A phenylalanine on a β-strand marks this site on a Streptomyces polyketide cyclase, and the starting nanobody gathers several side chains around it. All structures and outcomes here come from computational prediction, and none has been tested experimentally.

Target sequence: MSGSIAQGTSQTHGNAHILHFLVRLPKRMEDVWPAVATPEGLSGWCTAVGFLQPRLDGAVSLPELGSGRVTAWDVDRVAEYTLEGGGRLRFHLERDGDTASVLRFTREFRGEGENEAVWRTRFERLIEYLGRG

Starting nanobody: QVQLQESGGGLVQAGGSLRLSCAASGYTSGIDVMGWYRQAPGKEREFVAAIDLDGTTGYADSVKGRFTISRDNAKNTVYLQMNSLKPEDTAVYYCAARVTGRRSRWYWGQGTQVTVSS

Predicted complex (target, then binder):
Amino acid sequence: MSGSIAQGTSQTHGNAHILHFLVRLPKRMEDVWPAVATPEGLSGWCTAVGFLQPRLDGAVSLPELGSGRVTAWDVDRVAEYTLEGGGRLRFHLERDGDTASVLRFTREFRGEGENEAVWRTRFERLIEYLGRG
Amino acid sequence: QVQLQESGGGLVQAGGSLRLSCAASGYTSGIDVMGWYRQAPGKEREFVAAIDLDGTTGYADSVKGRFTISRDNAKNTVYLQMNSLKPEDTAVYYCAARVTGRRSRWYWGQGTQVTVSS
């Protein structure tokens, strides 16, 4: 089974934006985890990573999105990055049987920036990225 | 509560080198990461390089192989050795430091100008 974007929605209140995506992946959450939790993984499909300390309260710098800290870190399950002035990115993996997983993604930000279409394209790249390996 | 003072900027010809320094003062015992960002006219501020207390480094792709970050923990000072400079490296370079504790955050210096002429 190929991966797919099962759901994608957006909410806007003034200049504050929240994007939600549900992505079904044909890989176990343990095999997906490096794609959302390492510089090499994130840089391969999502956004360039300048610096990442992979632990709760670790430093993170994403050249295109901002700098901040890791605000949730539960190996194989949750990685959350909160950026000063750049909002928040939350990757939440759930097991889906023996061979698949579901990624629940939340993006919060203010002002101009990413829209739903940009993130759909990024998740299409994630699916391709995981298919290579 | 952390003050950052950059130095070492200036005018240099393409292909040349500069070394930036940034000294931290104030509440320095909580600093775990120091680094550099830059902002060219009309562009957003972008990450350049960072280094933590353990010596782990990160670099933007555009500077990898040309820039080297280092730190002197005893002096609470971070350095950026910039070699093979190009006109596109022209920017204000900002020192940054991340302070850990109850509410971790990044602090920023005032910036130092680097201008690379062709």

Numbering runs sequentially along each chain, without an antibody scheme, making that phenylalanine target F51. Residues belong to the binder unless identified as the target's.

## Variant 1: G58L and R98P

In CDR2, G58 grazes target G50 and F51. In CDR3, R98 forms a salt bridge with target D57, hydrogen-bonds to its backbone and rests against target G58 and A59. With G58L and R98P, predicted affinity decreases sharply. The complex cannot be placed reliably; leucine may crowd the interface, or proline may distort CDR3.

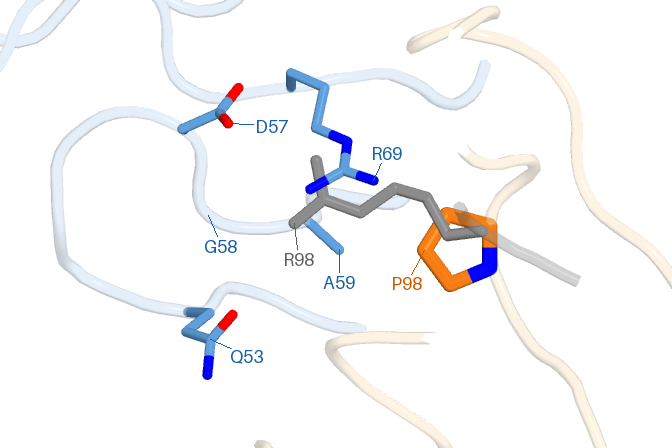
R98P is shown with the old side chain in gray, the new one in orange, and target residues including D57, G58 and A59 in blue. Each close-up shows one of several predicted models, with close polar atoms joined by dashes; the discussion ignores those that don't recur across predictions.

## Variant 2: G58H and R98M

G58H and R98M replace the same glycine near target F51 and the arginine paired with target D57. This is a poorer predicted binder, and its pose is uncertain. Methionine keeps a long side chain without the charge, while histidine adds bulk, and either could be responsible.

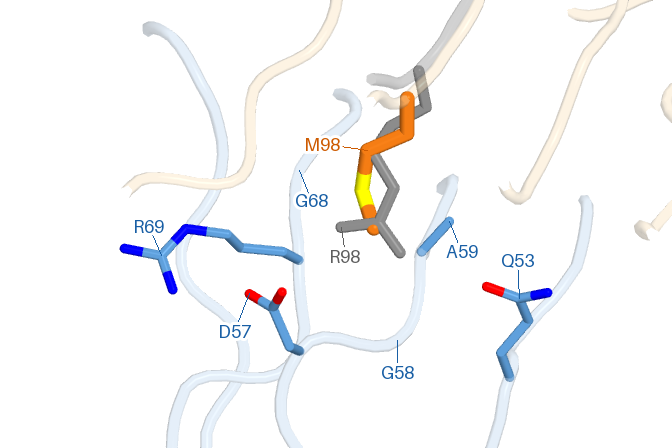
R98M appears beside target D57, A59 and R69.

## Variant 3: T56I

T56 in CDR2 only brushes target F51, and T56I makes it larger and nonpolar. Predicted affinity increases, and this becomes the current lead.

I56 packs against the target's F51 ring, probably a better partner for hydrocarbon than for a hydroxyl. Elsewhere, D32 gains a salt bridge with target R55, and Y59 a backbone hydrogen bond with target G50. In exchange, Y37, F47 and W106 lose their respective contacts with target S61, P63 and S67.

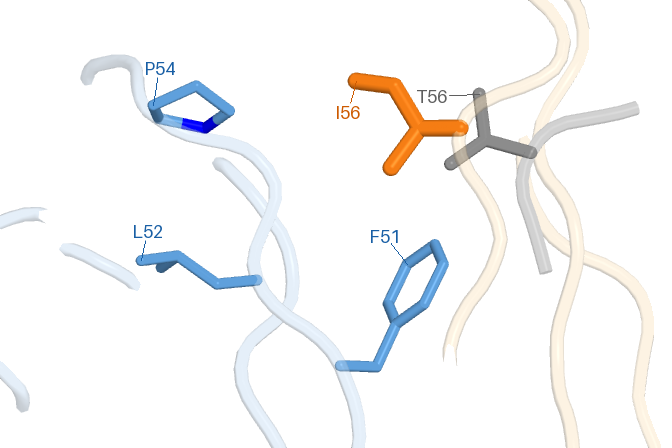
T56I is drawn with target F51, L52 and P54.

## Variant 4: D32T and A50L

D32T removes the CDR1 charge paired with target R55, and A50L enlarges a CDR2 residue lying against target F51. The variant is predicted to bind much worse than the current lead. No dependable structure emerges, though the missing charge pair or an awkward fit for branched leucine could explain it.

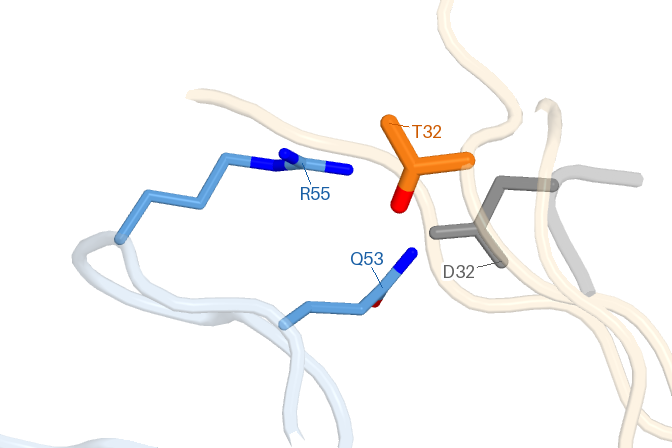
D32T is shown near target Q53 and R55.

## Variant 5: V33T and Y59L

V33T puts a hydroxyl on a CDR1 side chain touching target F51, while Y59L alters the residue whose backbone bonds to target G50. Together they are expected to hurt considerably. The binding geometry is unresolved, but a polar group may be costly to bury beside the ring.

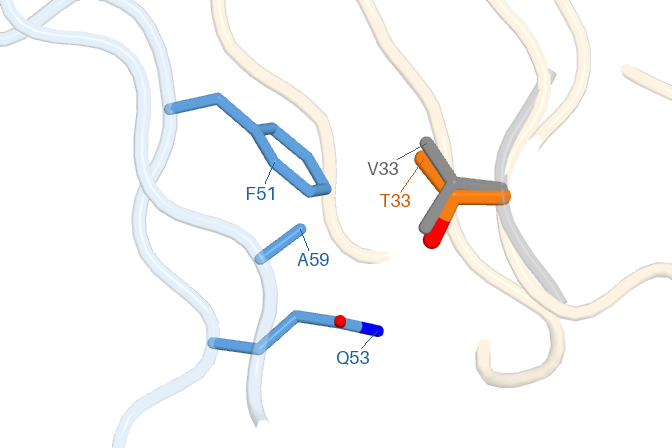
V33T, overlaid on the earlier design's pose, is shown with target F51, Q53 and A59.

## Variant 6: D52R and Y59S

D52 in CDR2 contacts target F51 and hydrogen-bonds to target Q53, and Y59 meets target G50 through its backbone. D52R with Y59S makes a far poorer predicted binder, with no trustworthy pose. A long, positive arginine may fit badly near target R55, although serine could also contribute.

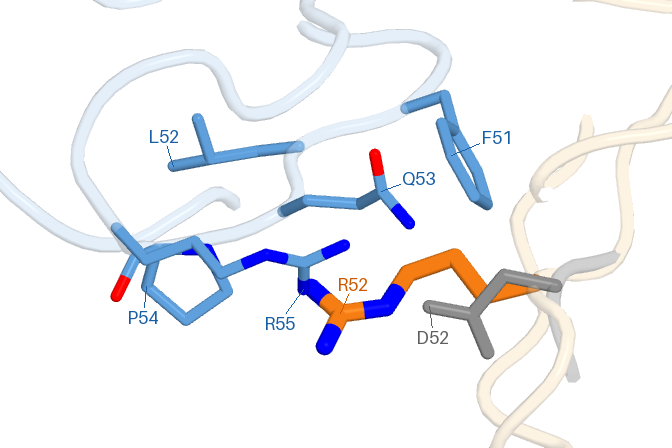
D52R is superimposed on the earlier pose beside target F51, Q53 and R55.

## Variant 7: A50F and R98L

A50F introduces a ring where alanine meets target F51, and R98L replaces the arginine contacting target D57 and A59. By the model, binding becomes much less likely. The new contacts are uncertain; phenylalanine may be too bulky at 50, or leucine may poorly replace arginine's interactions.

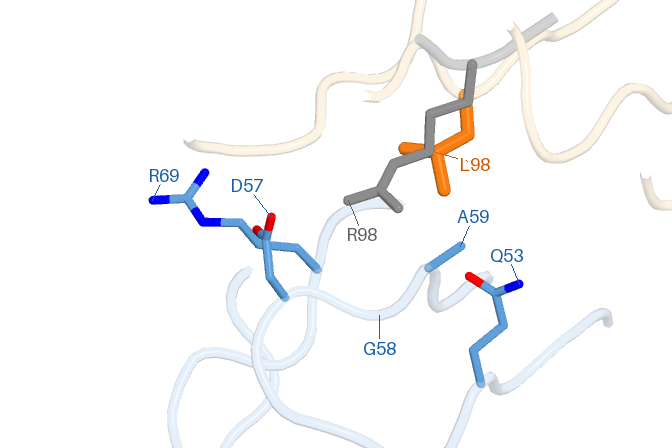
R98L is drawn alongside target D57, A59 and R69.

## Variant 8: T57S and G58V

T57S and G58V change neighbors that skim target F51, with the glycine also near target G50. Predicted affinity falls steeply, and no clear pose results. Every variant replacing binder G58 has fared worse, suggesting a need for glycine's small size or backbone freedom, though none changes it alone.

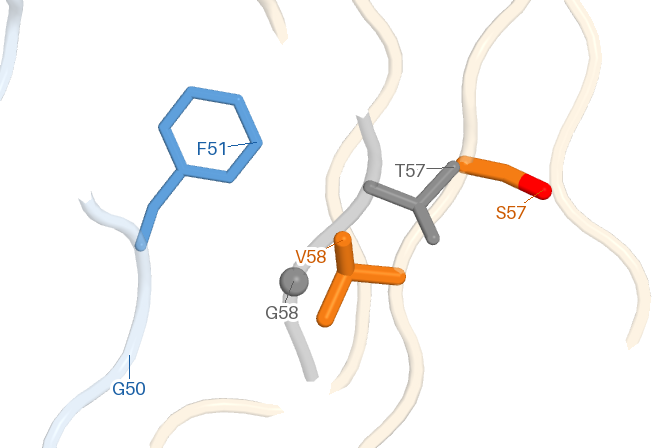
G58V and T57S appear with target G50 and F51.

## Variant 9: D52P and R98A

D52P and R98A remove the side chains that hydrogen-bond to target Q53 and D57, respectively. The pair is predicted to bind far worse. Without a reliable complex, the causes are conjecture: proline may bend CDR2, and alanine may leave target A59 uncovered.

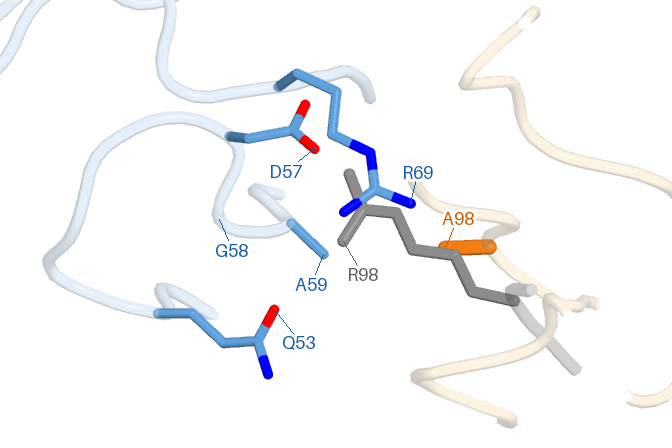
R98A is shown by target D57, G58 and A59.

## Variant 10: R98N and G101R

R98N shortens and neutralizes the partner of target D57, while G101R puts arginine at a CDR3 position that scarcely reaches the same aspartate. Predicted affinity decreases greatly. The model finds no convincing arrangement, so moving the positive charge along the loop apparently fails to recreate the original fit.

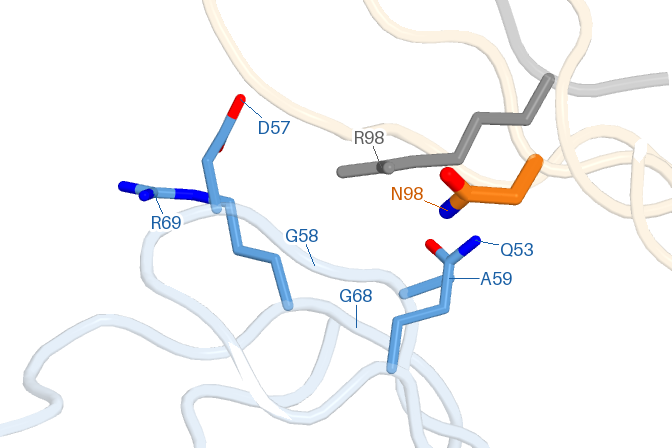
R98N appears among target D57, A59 and R69.

## Variant 11: V33I and Y59L

V33I adds one carbon against target F51, and Y59L again changes the residue bonded to target G50. The result is a poorer predicted binder.

I33 touches target F51 and Q53, and L59 keeps the backbone bond, which needs no particular side chain. However, target D57 loses its salt bridge to R98 and its hydrogen bond to S104, perhaps because the nanobody shifts.

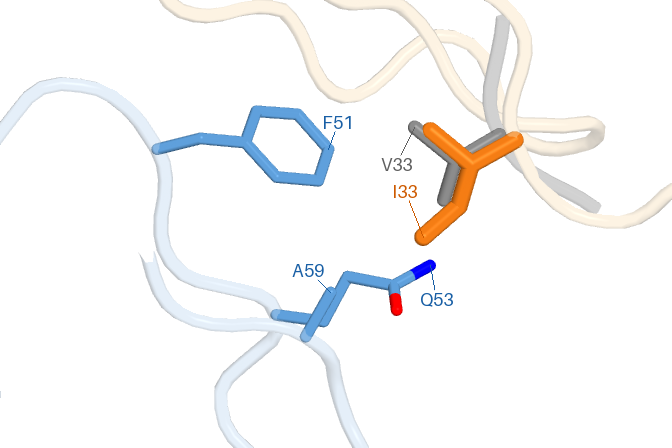
V33I is drawn with target F51, Q53 and A59.

## Variant 12: V33Y

V33Y alone swaps the compact valine against target F51 for a large aromatic residue. This substitution is expected to hurt badly, and it leaves the pose in doubt. Taken with the threonine and isoleucine variants, it suggests a snug, nonpolar space suited to valine.

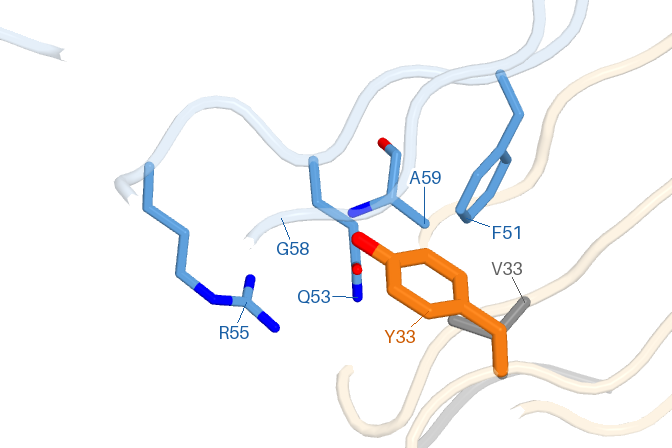
V33Y is laid onto the earlier pose near target F51, Q53 and A59.

## Variant 13: I56R and R98F

I56R puts a charge where isoleucine contacts target F51, and R98F removes one where arginine engages target D57 and A59. The variant is predicted to bind better and becomes the current lead.

R56 hydrogen-bonds to the backbone of target L52, while F98 lies across target G58, A59 and R69. Y37, F47 and W106 regain their contacts with target S61, P63 and S67, and Y59 loses its backbone bond. The salt bridge to target D57 is thus dispensable here. A flat ring plausibly covers the small target residues well, but neither substitution can take sole credit.

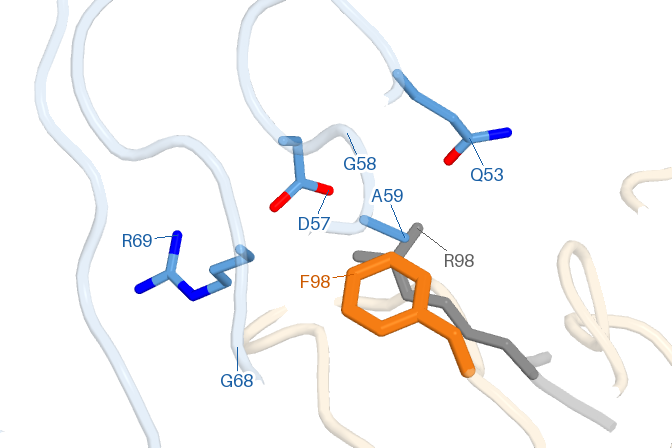
R98F is shown with target D57, G58, A59 and R69.

## Variant 14: D52Y and R103Y

D52Y enlarges the aspartate beside target F51 and Q53, and R103Y removes a CDR3 positive charge close to target R69. By the model, this variant is much less likely to bind, and its placement is unclear. Relieving repulsion should be favorable, so suspicion falls on position 52, where arginine and proline also accompanied large setbacks.

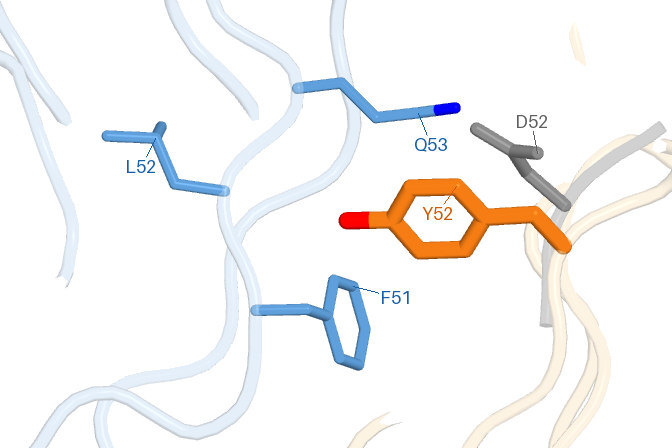
D52Y appears next to target F51, L52 and Q53.

## Variant 15: I51V and F98L

I51V trims a CDR2 residue in marginal contact with target F51, and F98L replaces the ring covering target G58, A59 and R69. Predicted affinity drops markedly.

V51 makes no consistent target contact, and L98 retains target A59 and R69 but misses target G58. Leucine may cover this patch less well, or valine may weaken support for CDR2, but these small contact changes hardly explain so large a drop.

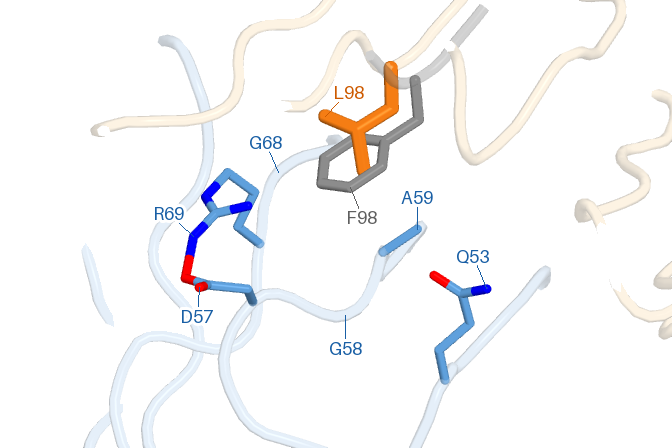
F98L is drawn beside target G58, A59 and R69.

## Variant 16: A50M and R103N

A50M lengthens the alanine against target F51, while R103N neutralizes the charge near target R69. This is a better predicted binder, and both substitutions are kept.

M50 reaches target S61 as well as F51, and N103 has no lasting target contact. Flexible, unbranched methionine may fit where leucine and phenylalanine could not, and asparagine probably eases repulsion. Their contributions cannot be separated.

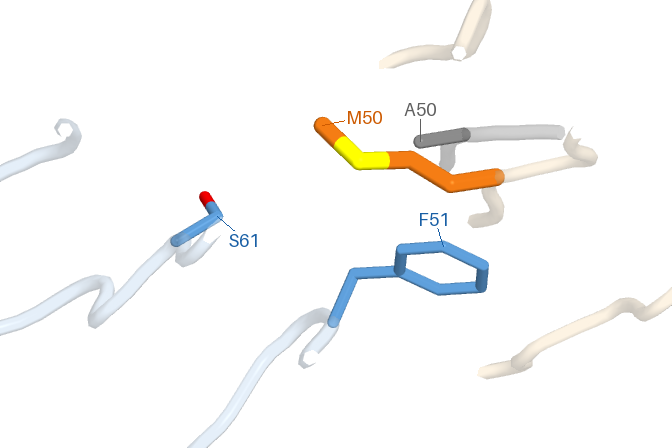
A50M is shown with target F51 and S61.

## The resulting design

Variant 16 is the best overall. It carries A50M, T56R, R98F and R103N, and is predicted to bind far better than the starting nanobody, with a confidently modelled interface.

Final sequence: QVQLQESGGGLVQAGGSLRLSCAASGYTSGIDVMGWYRQAPGKEREFVAMIDLDGRTGYADSVKGRFTISRDNAKNTVYLQMNSLKPEDTAVYYCAAFVTGRNSRWYWGQGTQVTVSS

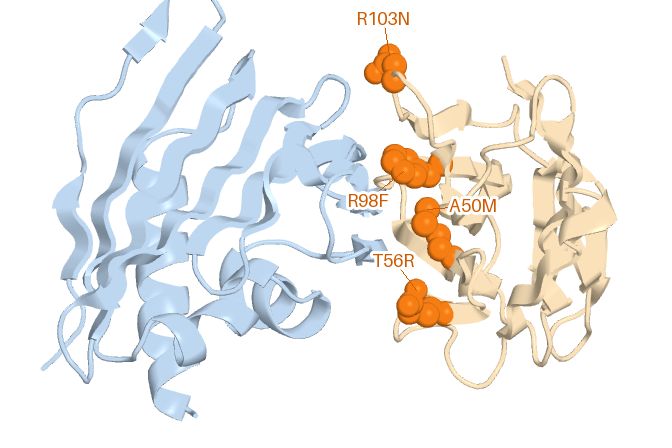
The whole final complex shows the target in pale blue, the binder in pale orange, and side chains changed from the start as orange spheres.

## What this target wants

The predictions favor close packing around target F51, with compact valine at 33, flexible methionine at 50 and aspartate retained at 52. At 56, isoleucine improves on threonine, and arginine does well alongside F98, whose flat ring covers target G58, A59 and R69. A neutral residue appears suitable at 103.

Around this core, acidic D32 pairs with target R55, S104 hydrogen-bonds to target D57, and the framework aromatics Y37 and F47 meet target P63. W106 spreads across target A59, S61, S67, G68 and E84 and hydrogen-bonds to the target backbone. Of these, only D32 was varied, so the others' importance is inferred from contacts.

The predictions argue against larger or polar residues at 33, branched or aromatic bulk at 50, aliphatic or small residues at 98, and replacing binder D32, D52 or G58. Most of these cautions come from paired substitutions and remain tentative; only tyrosine at 33 is predicted to hurt in a test of its own.